# Side-chain replacements in a minibinder against a DUF4242 protein

The target is the DUF4242 domain-containing protein from a Dehalococcoidia bacterium.

Target sequence: MGLYKVRRVVGELAQDEVDAAALRSIWCLSDYPNVTWHHSMWDKEAGELICLYEAPNEEIIREHAEAARLPCDEVREVSFIDPQEYLHG

Starting binder: SERKELKKEFKKALKDYIELILEIKDKKIELDEEIKQELKQAVRKLKSALKKYAEDEERREKIKEKIEDFLDDFVLGKDREEALEFVEKIVDN

The two are predicted to dock like this:
Amino acid sequence: MGLYKVRRVVGELAQDEVDAAALRSIWCLSDYPNVTWHHSMWDKEAGELICLYEAPNEEIIREHAEAARLPCDEVREVSFIDPQEYLHG
Amino acid sequence: SERKELKKEFKKALKDYIELILEIKDKKIELDEEIKQELKQAVRKLKSALKKYAEDEERREKIKEKIEDFLDDFVLGKDREEALEFVEKIVDN
């Protein structure tokens, strides 16, 4: 299991198109019990989505993207840094 | 008959999934972890019910395509009445 950053070059999209992509993604994820979509960042000016997934490997993320008809321009394993872990309380 | 019960179960699962989507859309609910899991579970129940009802793989895939097409169209413009009509008619022919 690893945490992956997925960059998707989507160009100019309306909110409804992003919502449709999200539902399509979840529809396909039902076939991948070991893949979790955490969240995405939408850079509207760049026309890009940066999606954060937990998965066994990169290939499954690319398979899911193909099934969901989503761009999959870059997939890289990353680590998450949570500021809350550094707070004294 | 058993076939009629499986059809009813499939339509129920489809209706449940569509009503969840309608609620998310109507109330502008954010897709947090809990909601994503509810959607994923609803889709799994739906696909399981479809597999029991439509044993033939080609028929099953055609029904999946209709649902996928509906999802693309629905987010872009369908209303509640159209969505529920889809559920009623998806396997009538």

Every structure and binding outcome described here is a computational prediction, not a measurement.

## 1. K47H

According to the prediction, K47H binds the target worse than the baseline, here the starting design. Binder K47, on helix 2, lies against target W27, hydrogen-bonds to its backbone and to target S30, and forms a salt bridge with target D31. Histidine loses the backbone bond and the salt bridge, probably because it is shorter and mostly uncharged.

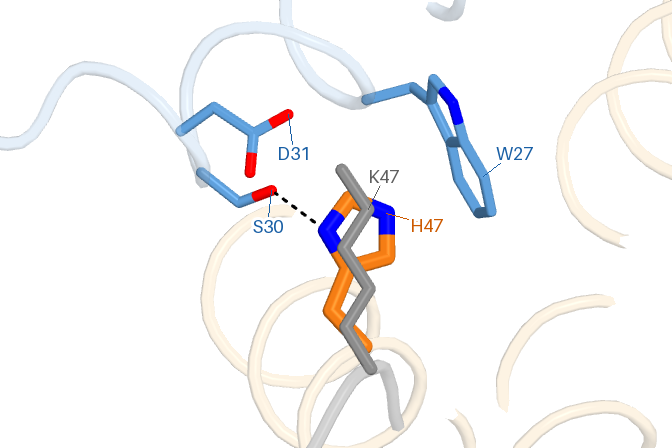
K47H, with the old side chain in gray, the new one in orange, and target W27, S30 and D31 in blue. Dashes in these pictures mark polar contacts in a single prediction; the text goes by what most predictions agree on, which may be fewer bonds.

## 2. Y17W+V43Y+I67L+L76M

For Y17W+V43Y+I67L+L76M, predicted affinity is far below the baseline. Binder Y17, V43 and I67 converge on target W27 from three helices, while binder L76 meets target D16. The mutant cannot be placed reliably on the target. Larger rings may crowd the tryptophan's pocket, but no replacement is isolated.

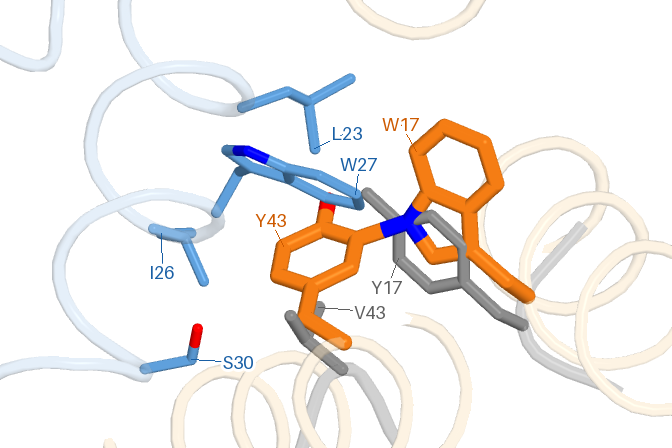
V43Y and Y17W beside target L23, I26, W27 and S30.

## 3. Y17K+E33Q+L39N+R44M

The computed verdict on Y17K+E33Q+L39N+R44M is strongly destabilizing for binding. In the baseline, binder Y17 and L39 cover target W27 and I26, binder R44 meets target S30, and binder E33 is peripheral. No dependable complex emerges. Polar residues at 17 and 39 plausibly leave two hydrophobic target side chains poorly covered.

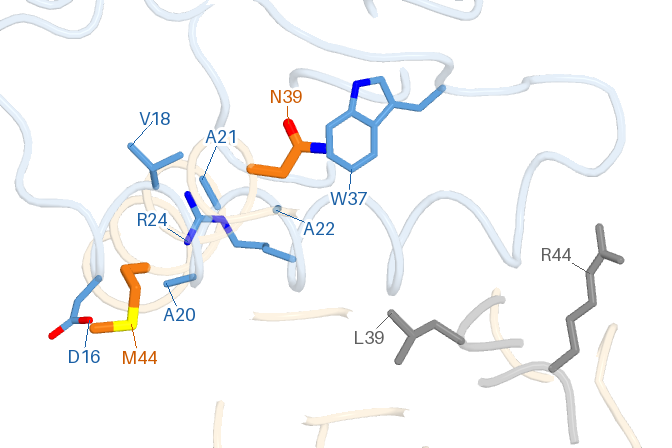
L39N and R44M, with the mutant laid onto the baseline's pose and target residues including A20, R24 and W37.

## 4. K40L+K47L+V75A+A83G

In this binder, K40L+K47L+V75A+A83G has no appreciable effect on predicted binding, so the baseline stays. Binder L40 keeps contact with target L29 and S30 but loses lysine's hydrogen bond to the target V35 backbone. Binder L47 retains only packing against target W27, A75 leaves target D19 and A20, and binder position 83 is outside the interface. The contacts do not explain why these losses are tolerated.

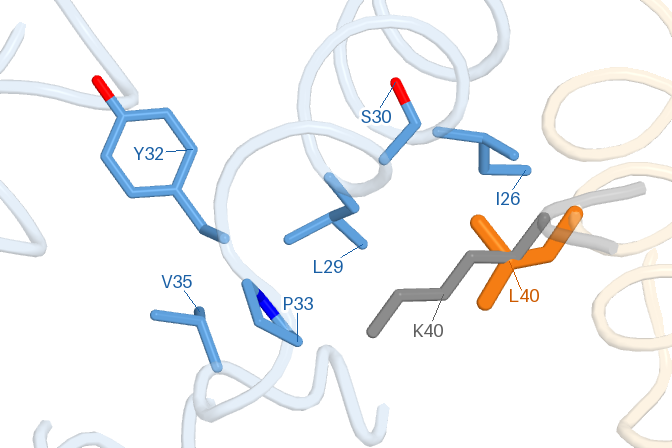
K40L among target I26, L29, S30, Y32, P33 and V35.

## 5. L39F

With L39F, modelled binding goes down. The new ring on binder helix 2 keeps leucine's contact with target I26 and adds target L23. However, binder K40 loses its bond to the target V35 backbone, and binder R44 leaves target S30. The extra bulk may shift the helix, costing more than the added contact returns.

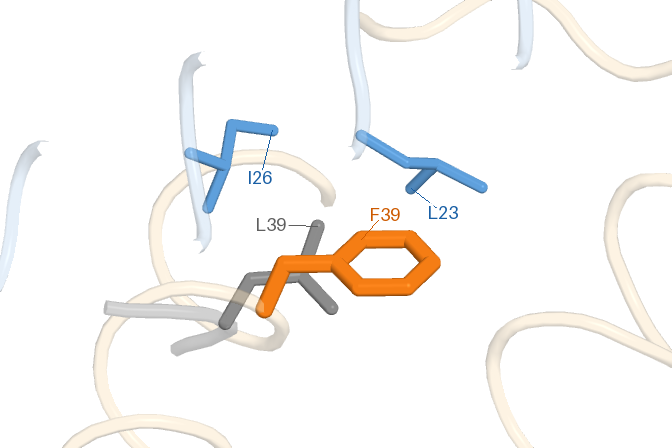
L39F next to target L23 and I26.

## 6. E33W+K36W+V43Y

E33W+K36W+V43Y seems to hurt predicted binding badly. In the baseline, binder K36 hydrogen-bonds to the backbone of target W37 and H38, E33 grazes the same stretch, and V43 sits against target W27 and S30. The mutant's placement is uncertain. Three large aromatics may be more than this face of helix 2 can accommodate.

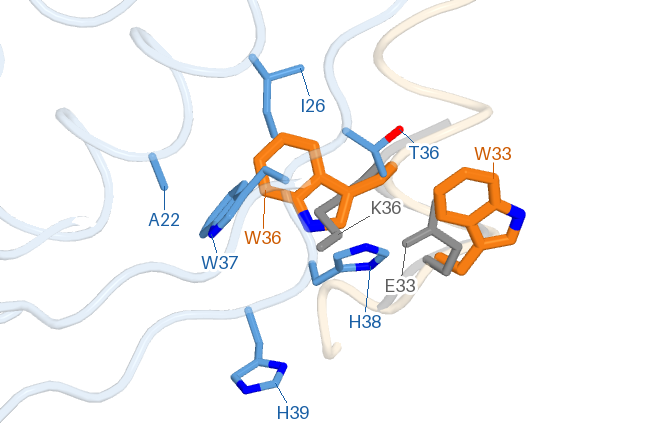
K36W and E33W, with the mutant laid onto the baseline's pose, near target T36, W37 and H38.

## 7. K40L+V43F+L71I

The prediction has K40L+V43F+L71I binding worse than the baseline. Binder V43 and L71 originally flank target W27, with K40 against target L29 and S30; the new contacts are unresolved. Since K40L also appears in the neutral mutant 4, suspicion falls on the bulky F43 or the β-branched I71, either of which could distort the pocket.

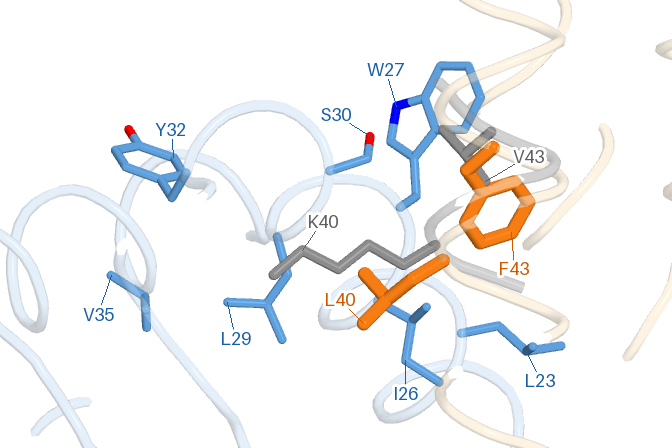
K40L and V43F with target residues including I26, W27, L29 and S30.

## 8. L31W+V43I+K47N+D72Y

Computed affinity for L31W+V43I+K47N+D72Y is lower than the baseline's. In the binder loop, L31 reaches only target W37, whereas W31 also covers target D19, A22, L23 and I26 and hydrogen-bonds to D19. Binder I43 trades target S30 for I26. Meanwhile, N47 and Y72 give up the binder's salt bridges from those positions to target D31, R24 and R69. These losses may outweigh both the added packing and a new bridge between binder D69 and target R69.

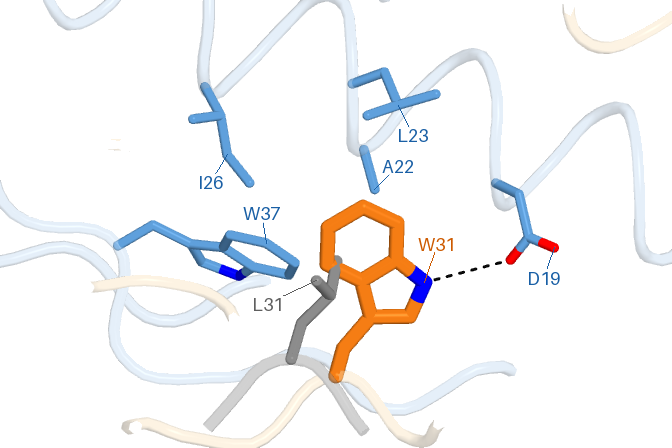
L31W against target D19, A22, L23, I26 and W37.

## 9. K36V+L46V+K47L

K36V+L46V+K47L is predicted to destabilize binding. Binder V36 contacts target I26 and W37 but cannot make lysine's hydrogen bonds. Binder V46 and L47 still touch target W27, although the polar links from position 47 vanish, and binder V43 and R44 leave target S30. Stripping polar anchors from two parts of helix 2 may loosen it.

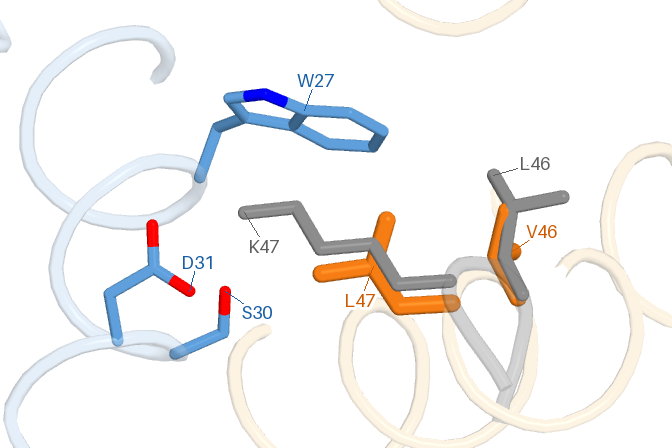
K47L and L46V beside target W27, S30 and D31.

## 10. L39F+K47G+E68N+V75I

Introducing L39F+K47G+E68N+V75I severely impairs modelled binding, and no trustworthy arrangement is found. L39F is already unfavorable alone, and glycine removes the binder K47 side chain that engages target W27, S30 and D31. On binder helix 3, E68 originally hydrogen-bonds to target W27 and V75 meets target D19 and A20. Their shares of the damage cannot be separated.

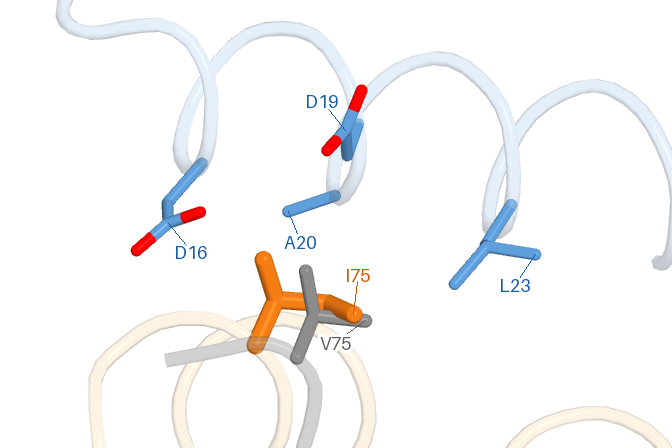
V75I near target D16, D19, A20 and L23.

## 11. I67Q

With I67Q alone, predicted binding drops sharply. Binder I67, on helix 3, offers a nonpolar surface to target W27, and the mutant has no well-defined bound position. A polar amide probably suits this pocket poorly, and it might also disturb packing between the binder's own helices.

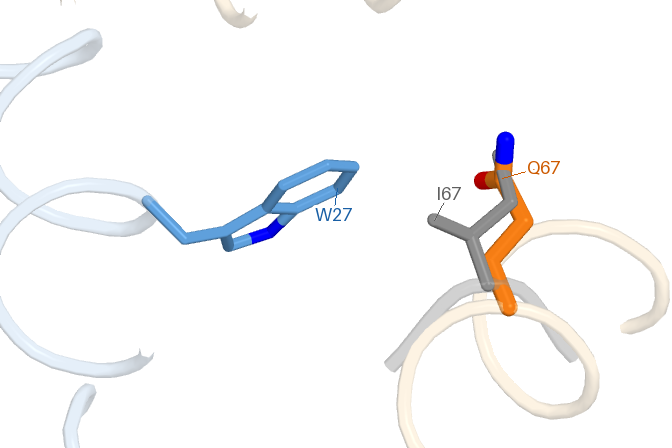
I67Q beside target W27.

## 12. E33M+L46V+K47L

E33M+L46V+K47L seems to hurt in the prediction. Binder E33 only brushes target T36 and W37 in the baseline, whereas L46 and K47 both lie against target W27. The mutant's contacts cannot be assigned. It shares L46V+K47L with mutant 9, suggesting that a smaller pocket residue combined with lost polar bonds is unfavorable.

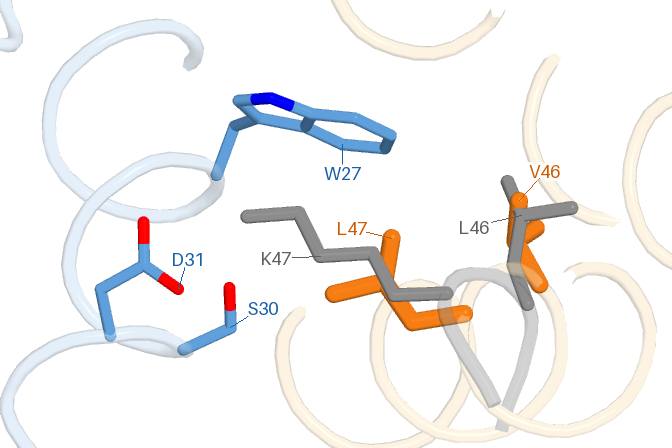
K47L and L46V with target W27, S30 and D31.

## 13. K64R

According to the prediction, K64R binds about as well as the baseline, and it is not kept. Binder K64, on helix 3, just skims target W27, while arginine reaches target D31 and forms a salt bridge. Elsewhere, binder K40 loses its bond to the target V35 backbone. The two may cancel, or an exposed ion pair may simply add little.

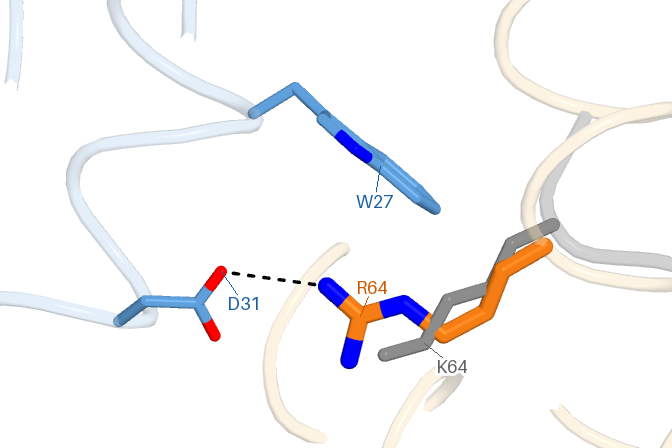
K64R near target W27 and D31.

## 14. Y17K+K40H+K47W+V75S

Expected affinity for Y17K+K40H+K47W+V75S is far lower than the baseline's. The replacements alter two binder residues touching target W27, along with those facing target L29 and A20, and leave no credible docking geometry. As in mutant 3, a charge in place of the Y17 ring may contribute, though neither mutant tests it alone.

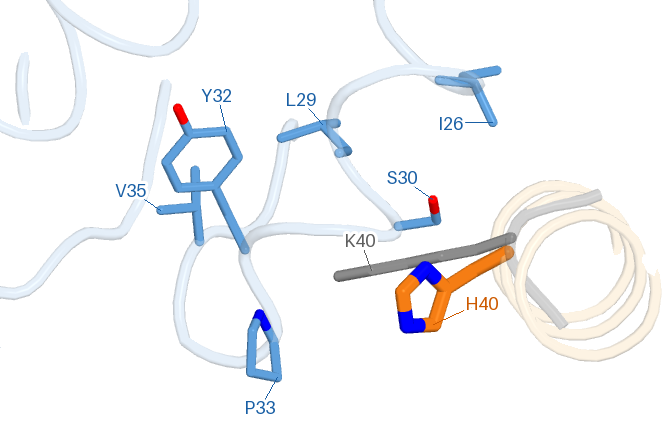
K40H, with the mutant laid onto the baseline's pose, near target L29, S30 and V35.

## 15. E68K

E68K is computed to stabilize binding and becomes the new baseline. Lysine gives up glutamate's hydrogen bond to target W27, still lies against that residue, and bonds to the target A67 backbone. Although its charge sits near target R69, binder E65 and D69 both gain salt bridges to that arginine. Binder L71 moves from target W27 to L23, and helix 2 loses its V35 bond and some S30 contact on the target. A resettling of helix 3 may outweigh these losses and the repulsion.

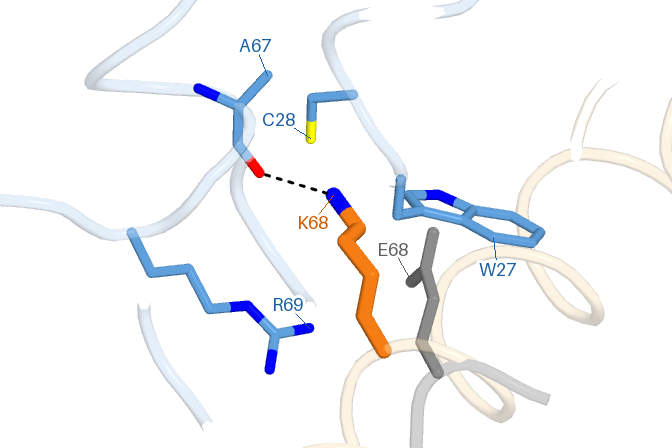
E68K among target W27, C28, A67 and R69.

## 16. L31F+K36M+E65L+D69F

Added to the E68K baseline, L31F+K36M+E65L+D69F greatly impairs predicted binding. Binder F31 gains packing with target D19, A22 and L23, while M36 stays against target W37 without lysine's backbone bonds. Binder L65 and F69 cannot form the two newly acquired salt bridges to target R69. That plausibly leaves the repulsion between this arginine and binder K68 uncompensated.

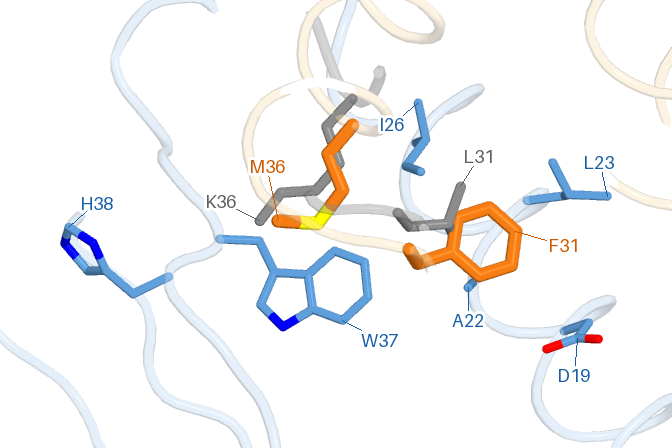
K36M and L31F with target D19, A22, L23, I26, W37 and H38.

## 17. L31F+K36V+R44K+V75A

With L31F+K36V+R44K+V75A, modelled binding goes up, and all four join E68K in the baseline. Where binder L31 only grazes target A22 and I26, F31 covers both, plus target D19 and L23. Binder V36 exchanges backbone hydrogen bonds for nonpolar contact with target I26, while still touching W37. Binder K44 makes no lasting contact, and A75 keeps only target A20.

Better coverage of the hydrophobic patch is a plausible cause, though no replacement is isolated. Mutant 16 also has F31 and lacks K36, which points toward its lost acidic residues as the important difference.

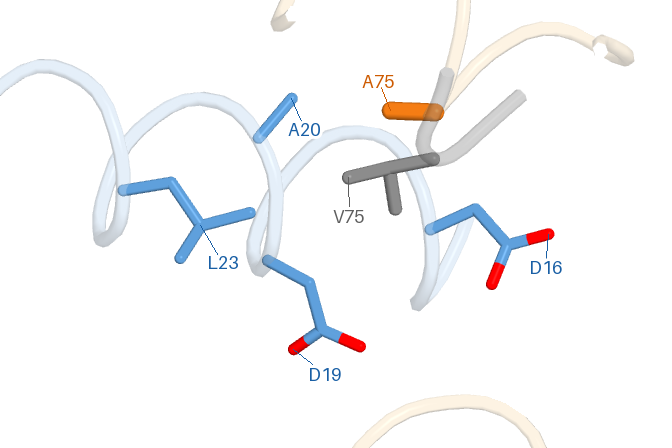
V75A beside target D16, D19, A20 and L23.

## 18. L84E

L84E seems to do nothing to predicted binding and is not carried forward. Neither leucine nor glutamate at this binder helix 4 position holds a contact with the target, which probably explains the indifference.

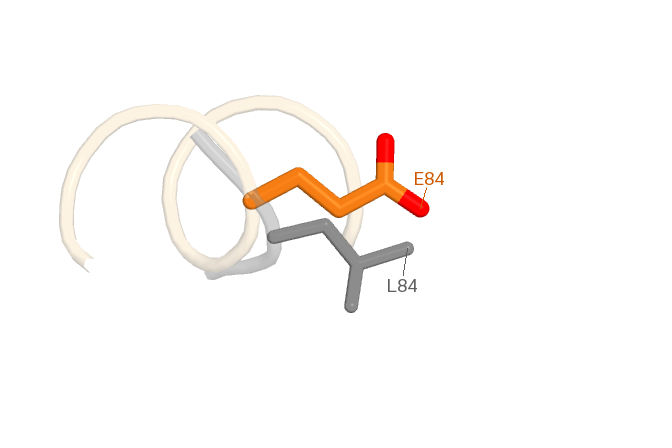
L84E, with no target residue close enough to be drawn.

## 19. I21V+K40L+V43S

I21V+K40L+V43S is predicted to bind better than the baseline, and all three are kept. Binder K40 hardly reaches target I26 by this stage, whereas L40 rests against target I26, L29 and S30. The smaller V21 and S43 preserve the binder's contacts with target L23 and W27, respectively. Binder K44 gains packing with target S30, and K47 with target D31. Less bulk at 43 may let helix 2 settle closer while leucine covers nonpolar surface, but the contributions are not separated.

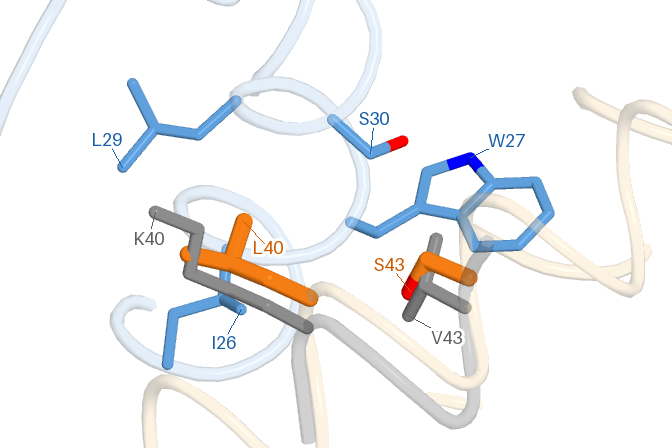
K40L and V43S against target I26, W27, L29 and S30.

## The resulting design

Mutant 19 is the best design overall, with predicted binding far better than the start. It carries I21V+L31F+K36V+K40L+V43S+R44K+E68K+V75A, and its interface is modelled with confidence.

Final binder: SERKELKKEFKKALKDYIELVLEIKDKKIEFDEEIVQELLQASKKLKSALKKYAEDEERREKIKEKIKDFLDDFALGKDREEALEFVEKIVDN

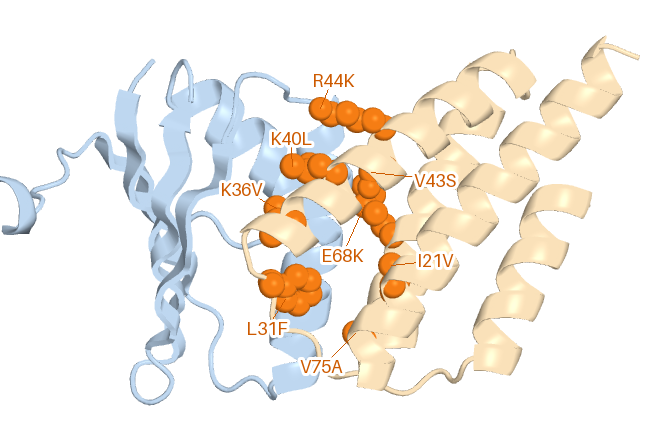
The whole final complex, with the target in pale blue, the binder in pale orange, and side chains that differ from the start as orange spheres.

## What this target wants from a binder

The predictions favor a pocket around target W27, lined by binder Y17, L46, I67 and L71, with S43, K47, K64 and K68 also touching it. The clearest evidence is for a nonpolar residue at 67. Binder position 43 accepts a small side chain, and every mutant with an aromatic there fares worse, always alongside other replacements.

For the neighboring target surface of A22, L23, I26, L29 and W37, they favor hydrophobic cover: phenylalanine at binder position 31, valine at 21 and 36, and leucine at 39 and 40. Context matters, since F31, V36 and L40 each also occur in losing combinations.

At the edges, they favor complementary charges: binder K47 facing target D31, binder D72 facing target R24 and R69, and binder E65 and D69 pairing with target R69 while binder K68 reaches the target A67 backbone. Losing K47 is tolerated in only one combination.

The predictions argue against a polar residue at binder position 67, a phenylalanine at 39 and, less directly, a lysine at 17 or hydrophobic replacements for the acids at 65 and 69. An added contact is no guarantee of better predicted binding, so each replacement is best judged together with what it displaces elsewhere.